The target was a KTSC domain-containing protein from the Acinetobacter calcoaceticus/baumannii complex.

Target sequence: MQQFQINSELIEAVTYDASSYSLYIHFVDRGVIAFQLISANDVNAFLASQDKDIFLKESLMLNSQFRKSIQTRSSIAKSLFQD

Starting minibinder sequence: GRKKIRLSFEVELINKNGEPEYAFFEVKVSSEEELTELLLRKFKEEFGTSVDEEEIKEAVDFIIFMYREIVQ

Predicted complex (target, then binder):
């Protein structure tokens, strides 16, 4: 897994897991969206983009080829502290 | 007419027993109000008794936030 600090208006950081083809977008003051079927080339395009918030909206969120999984901050916290 | 935006996503929430529950959503909506009504209904159907209402509300709010960012 590799993590990249972004610190844009929407994105705190991103994590890429090459073994599962999963890009995790860690939102500022919100939860996480995992995008599935993401290649290393897709991650490189994101990292090279001039506006990462626009890339997130136009190339990831609106692109139906990437499956998306959403977790809230409270769901993440509950998974860490519950039996 | 108004343009509709198609969103598809899986949501993972932690239930009252501490176990993950998953639901898949595919929606095509032209307004925030339409999206809000659909999400509240769908989330209640999928998670309404097994997941705390606060977590459902947080998930709905996150999805609405994403919609607002997309359409502006």
């Amino acid at each position: 897994m590799q993590q990249f600090q972004i610190n844009s208006e929407l994105i705190e950081a991103v994590t890429y897991d090459a073994s599962s083809y999963s890009l995790y977008i860690h939102f500022v003051d919100r939860g996480v969206i995992a995008f599935q079927l993401i290649s290393a080339n897709d991650v490189n395009a994101f990292l090279a983009s001039q506006d990462k918030d626009i890339f997130l909206k136009e190339s990831l969120m609106l692109n139906s080829q990437f499956r998306k999984s959403i977790q809230t901050r409270s769901s993440i916290a509950k998974s860490l502290f519950q039996d | 007419g108004r343009k509709k935006i198609r969103l598809s996503f899986e949501v993972e929430l932690i239930n009252k027993n501490g176990e993950p529950e998953y639901a898949f959503f595919e929606v095509k909506v032209s307004s925030e109000e339409e999206l809000t009504e659909l999400l509240l209904r769908k989330f209640k159907e999928e998670f309404g008794t097994s997941v705390d209402e606060e977590e459902i509300k947080e998930a709905v709010d996150f999805i609405i936030f994403m919609y607002r960012e997309i359409v502006q």

All structures and effects reported here came from computational prediction, not from measurement.

The first candidate combined F9D and E12T in the binder's first strand. F9 had rested against target K68 and I70, while E12 had touched target Q71 and made backbone hydrogen bonds to I70 and S75. The pair was predicted to be highly unfavorable for binding and was dropped. D9 formed a salt bridge with target K68 but left I70, T12 kept only the backbone pairing, and the binder shifted. Placing a charge beside a hydrophobic side chain was probably costly, although either mutation could have been responsible.

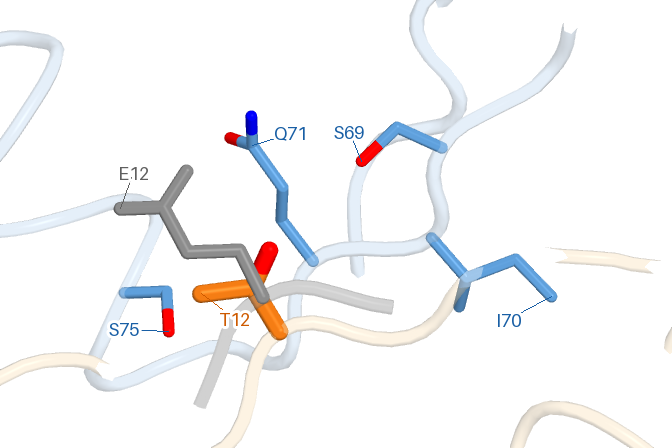
Binder mutation E12T, with the old side chain in gray, the new one in orange, and target S69, I70, Q71 and S75 in blue. The close-ups each come from a single predicted structure, whose polar contacts are dashed; the text counts only contacts that most of the models share.

E10N altered a binder residue that paired its backbone with target K68 and I70 and hydrogen bonded to S69. The variant's predicted affinity was roughly maintained, and the starting design was retained. N10 preserved the pairing and exchanged the S69 bond for one to the backbone of target K68, suggesting that the main chain mattered more here than the charge.

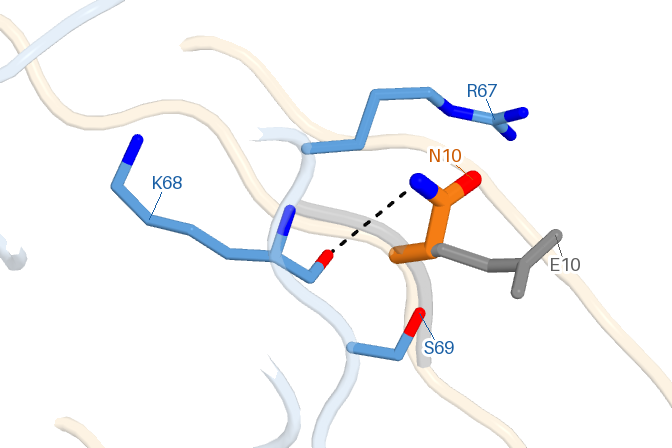
Binder mutation E10N beside target R67, K68 and S69.

In the binder's second helix, E69L replaced a glutamate that lay against target L10 and formed a salt bridge with K57. The computed outcome for engagement of the target was essentially no change, so E69 stayed. Leucine still reached target L10 but gave up K57. Salt bridges open to water often contribute little, which may have applied here.

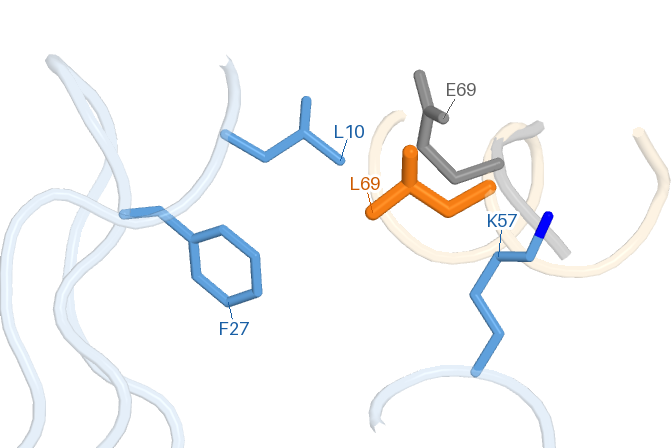
Binder mutation E69L with target L10, F27 and K57.

F9M put a flexible, nonpolar side chain in place of the binder ring that touched target K68 and I70. Once it was in the sequence, predicted affinity was higher, and this candidate became the best design so far. M9 kept the same partners, and binder V11 now met target I70. Methionine may have fitted this surface more easily than a rigid ring, although the contacts alone did not explain the gain.

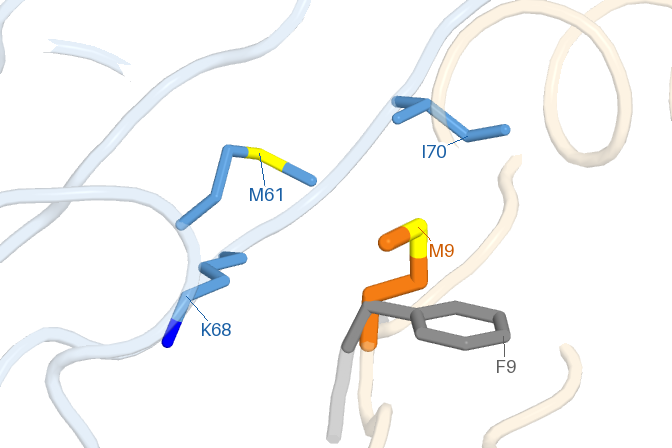
Binder mutation F9M near target M61, K68 and I70.

With M9 in place, E58R reversed a charge in the binder's second helix. E58 had leaned on target T72 and hydrogen bonded to the backbone of R73 and S74, as well as to the S74 side chain. The variant was predicted to engage the target far less strongly than the best design so far, and was discarded. R58 only grazed T72, and the hydrogen bonds were gone. Target R73 and S74 lay at the start of a helix, where free backbone NH groups typically welcome a carboxylate; arginine presumably could not fill that role.

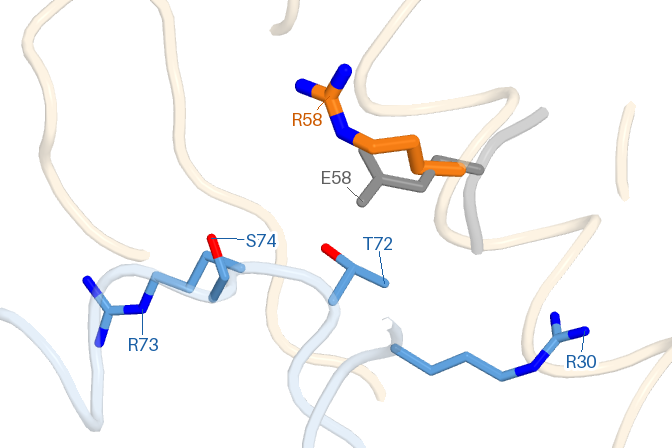
Binder mutation E58R with target R30, T72, R73 and S74.

The next candidate paired E58Q, at the same hydrogen-bonding position, with D61E, at a binder residue that only brushed target R30. Together they rendered the binder much less potent in the prediction, and neither was kept. E61 remained marginal, while Q58 touched target T72 without bonding to R73 or S74. Since glutamine is close to glutamate in size, the missing charge was a likely cause, though D61E could not be excluded.

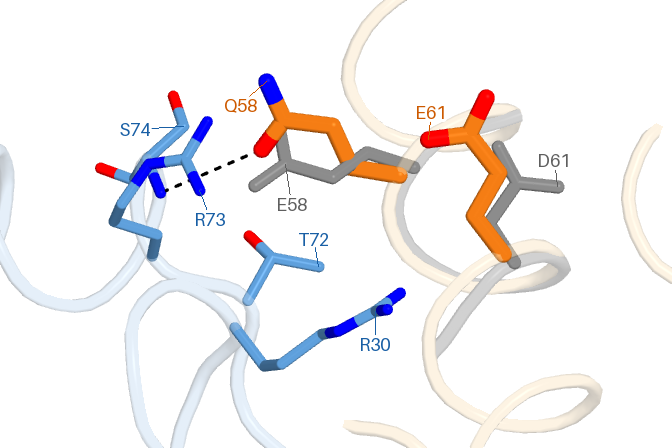
Binder mutations E58Q and D61E alongside target R30, T72, R73 and S74.

S8A removed a hydroxyl from the binder's first strand, where serine had made glancing contact with target K68. It had no appreciable effect on modelled binding and was not adopted. Alanine was just as peripheral, so the hydroxyl appeared dispensable.

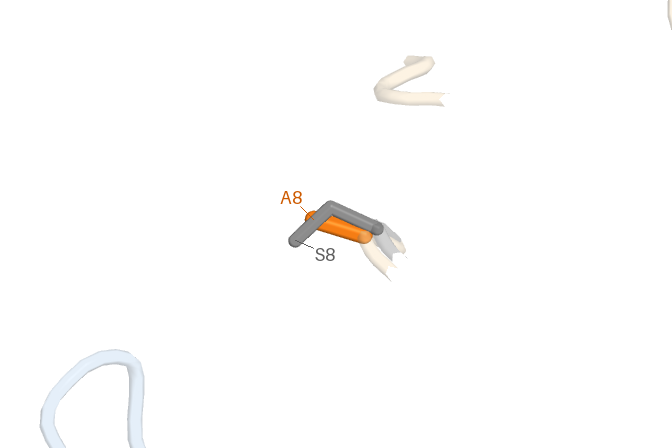
Binder mutation S8A, with no target residue near enough to be drawn.

V11Y introduced a large aromatic group where the binder's valine sat against target I70. Predicted affinity decreased sharply, and V11 was retained. Tyrosine still touched that isoleucine, but hydrogen bonds were lost from binder E12 to target S75 and from binder E58 to the backbone of target S74. The added bulk probably disturbed the seating of neighboring residues.

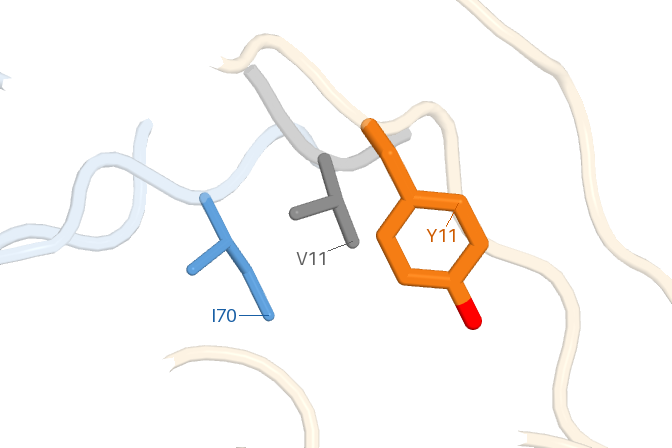
Binder mutation V11Y next to target I70.

I70L changed the binder's own I70, which contacted target F27, L56, K57 and M61 from the end of the second helix. The predicted outcome was little or no change, and isoleucine stayed. Leucine held these contacts except for K57, suggesting that the site accepted either shape of hydrophobic side chain.

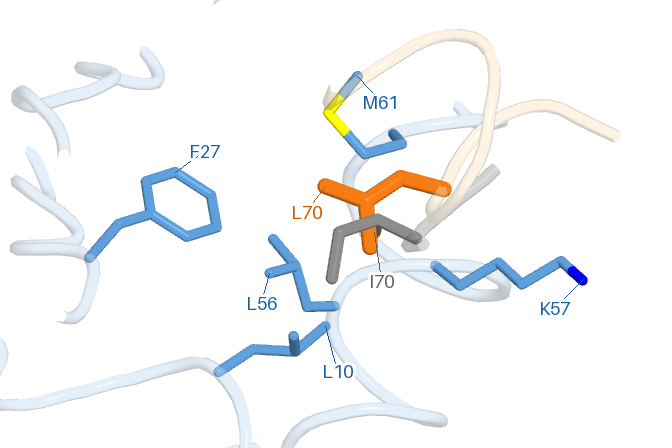
Binder mutation I70L among target L10, F27, L56, K57 and M61.

E58T substituted a short, neutral side chain for the binder glutamate bonded to target R73 and S74. With threonine in the sequence, expected affinity was much lower, and the candidate was set aside. T58 retained only the contact with target T72, and binder E55 lost its salt bridge to target K78. A hydroxyl apparently lacked the reach and charge to replace the carboxylate.

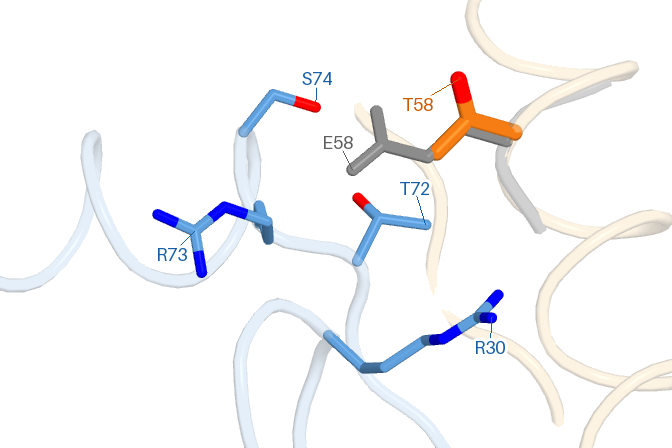
Binder mutation E58T near target R30, T72, R73 and S74.

F65Q exchanged a ring on the binder's second helix, nestled against target L10, F27 and R30, for a polar amide. In the model, this variant engaged the target far more weakly than the best design so far, so F65 remained. Q65 kept only a faint contact with R30. The ring had probably buried nonpolar surface that glutamine could not cover.

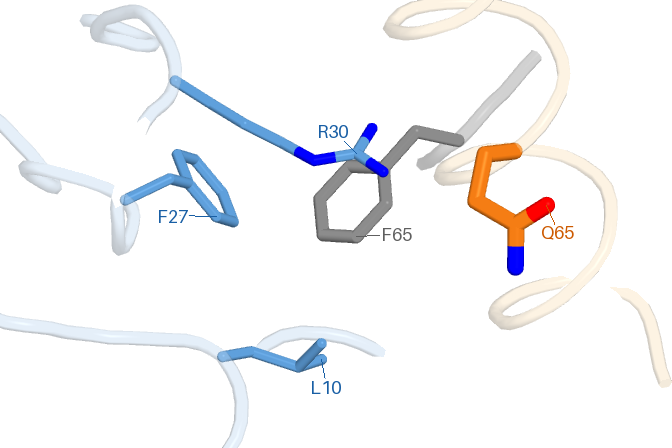
Binder mutation F65Q with target L10, F27 and R30.

L7K placed a positive charge in the binder's first strand, where leucine had scarcely reached target M61. The mutation was predicted to make the binder far less potent and was rejected. K7 found no lasting partner on the target, and binder M66 also lost touch with target M61. So slight an original contact did not explain the large effect; leucine may instead have supported the binder's own fold.

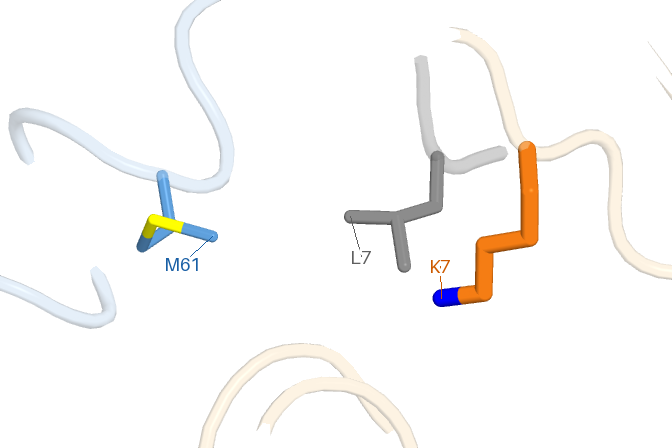
Binder mutation L7K beside target M61.

M9L and Y22P were tried together. Binder M9 had contacted target K68 and I70, whereas Y22, in the binder's second strand, had no persistent target contact. The combination was computed to be strongly unfavorable and was not carried forward. L9 touched only target I70, P22 stayed off the interface, and binder E10 lost its backbone pairing with the target. Proline lacks a backbone NH and may have distorted the binder's sheet, but its effect could not be separated from that of leucine.

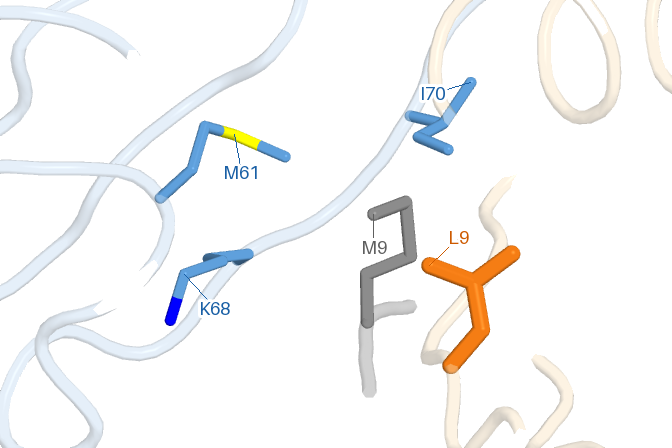
Binder mutation M9L with target M61, K68 and I70.

E58Y brought an aromatic ring to the site where the binder's glutamate met target T72, R73 and S74. The variant's modelled affinity fell steeply, and E58 was kept. Tyrosine lay against T72 without making the hydrogen bonds. Arginine, glutamine and threonine had lost those same bonds, strengthening the inference that the start of this target helix called for a carboxylate.

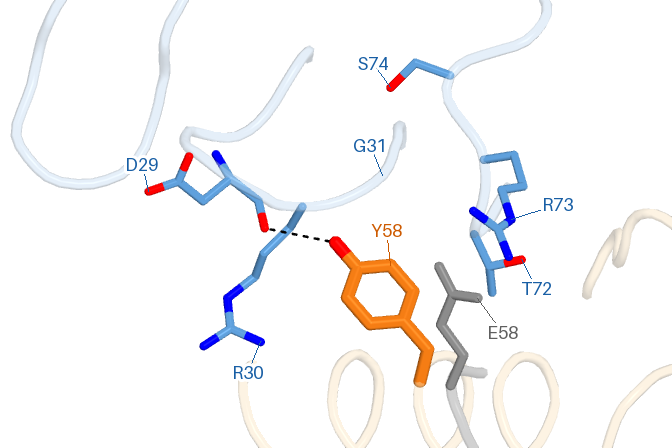
Binder mutation E58Y amid target D29, R30, G31, T72, R73 and S74.

E12Q neutralized a binder strand residue that hydrogen bonded to target Q71 and, through its backbone, to I70 and S75. The predicted outcome was an improvement, and Q12 joined M9 in the best design so far. Glutamine kept the backbone bonds and still lay along Q71, though without the hydrogen bond in this model. Its length may have preserved contacts that threonine had lost in the first candidate, but why it surpassed glutamate was unclear.

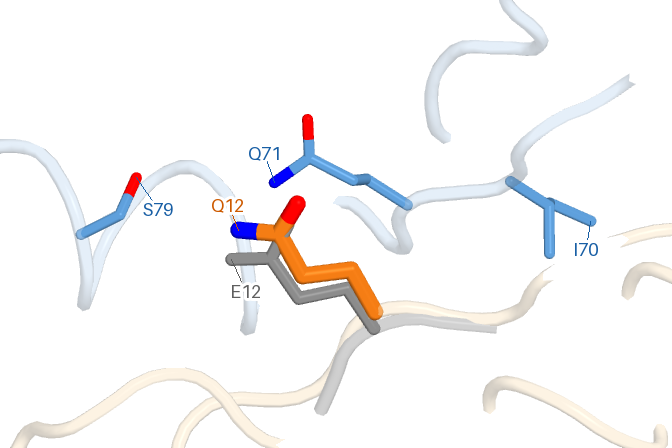
Binder mutation E12Q near target I70, Q71 and S79.

I70E put a carboxylate at binder position 70, where isoleucine now touched target K57, M61 and L62. Once it was present, computed affinity was far lower, and isoleucine was retained. Glutamate had the same neighbors and formed no salt bridge with K57. Given that leucine had been tolerated, the likely cost was stripping water from a charge beside the nonpolar M61 and L62 of the target.

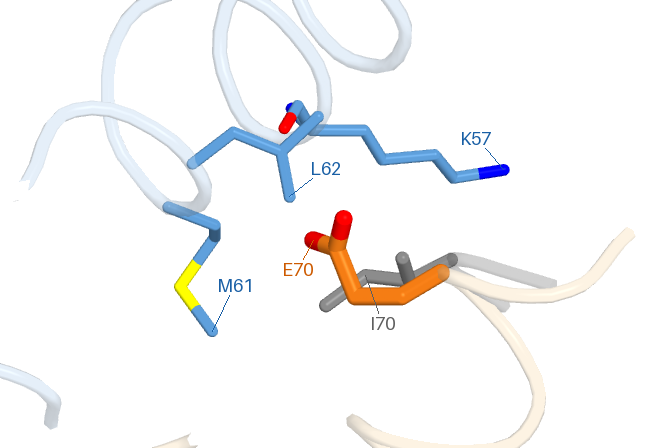
Binder mutation I70E against target K57, M61 and L62.

Another candidate shortened two binder glutamates through E46D and E55D. E46, in the first helix, had no stable contact with the target; E55, in the second, had a hydrogen bond to target S74 and a salt bridge to K78. This variant was predicted to engage the target more strongly than the best design so far, and both mutations were carried forward. D46 stayed clear of the target, and D55 kept only the salt bridge. A shorter side chain may have sacrificed less freedom in forming that bridge, but neither mutation was tested alone.

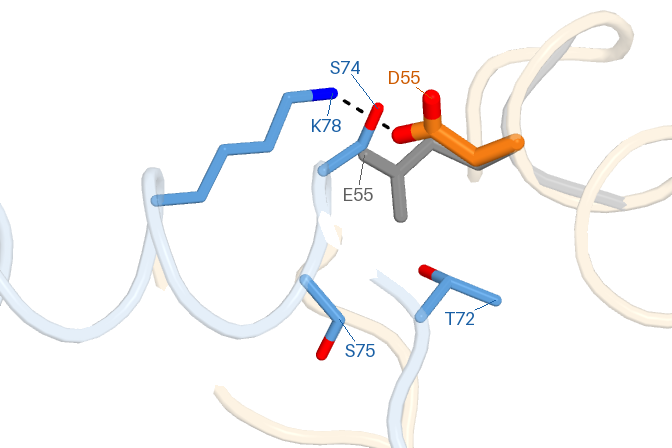
Binder mutation E55D with target T72, S74, S75 and K78.

S8A was then combined with M9V, where binder S8 had skimmed target K68 and M9 had rested on target K68 and I70. The pair left the binder much less potent by prediction and was dropped. A8 remained peripheral, V9 reached only I70, and binder V11 lost its contact with that target residue. Because S8A alone had been neutral in an earlier design, the short, branched valine was the likelier cause.

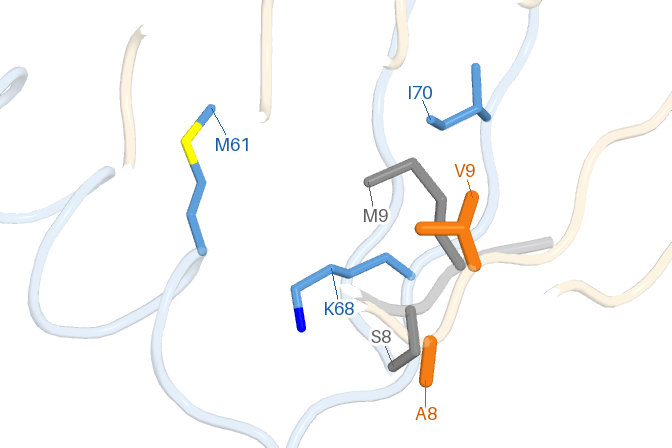
Binder mutations M9V and S8A near target M61, K68 and I70.

The best design overall carried F9M, E12Q, E46D and E55D. Its predicted binding was far better than that of the starting design, and its interface was modelled with confidence.

Final sequence: GRKKIRLSMEVQLINKNGEPEYAFFEVKVSSEEELTELLLRKFKEDFGTSVDEEDIKEAVDFIIFMYREIVQ

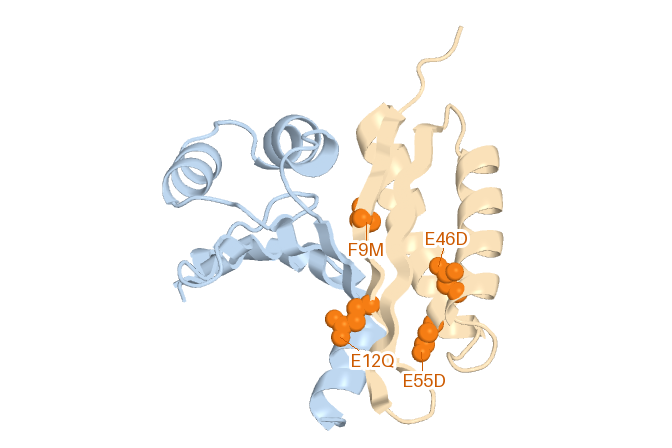
The whole final complex, with the target in pale blue, the binder in pale orange and the side chains that differ from the start as orange spheres.

Against this target, the predictions favored a binder strand that paired with the backbone of target K68 and I70 through binder positions 10 and 12. Position 10 accepted glutamate or asparagine, while position 12 did best with glutamine. Beside them, the preferred residues were a long, flexible methionine at 9 and a compact valine at 11.

On the binder's second helix, the predictions most consistently favored glutamate at 58, bonded to the start of the target helix at R73 and S74. They also favored phenylalanine at binder position 65, over target L10 and R30, and isoleucine or leucine at binder position 70, against target M61. Binder F62 and M66 completed this hydrophobic face but were never varied. Acidic binder residues at 52 and 55 paired with target K78, whereas the salt bridge from binder E69 appeared optional.

The changes to avoid in the binder, by these predictions, were removal of the carboxylate at 58, a bulky ring at 11, and polar or charged replacements at 7, 65 and 70. Aspartate, leucine or valine at 9, threonine at 12 and proline at 22 were also suspect, although each appeared only alongside another mutation.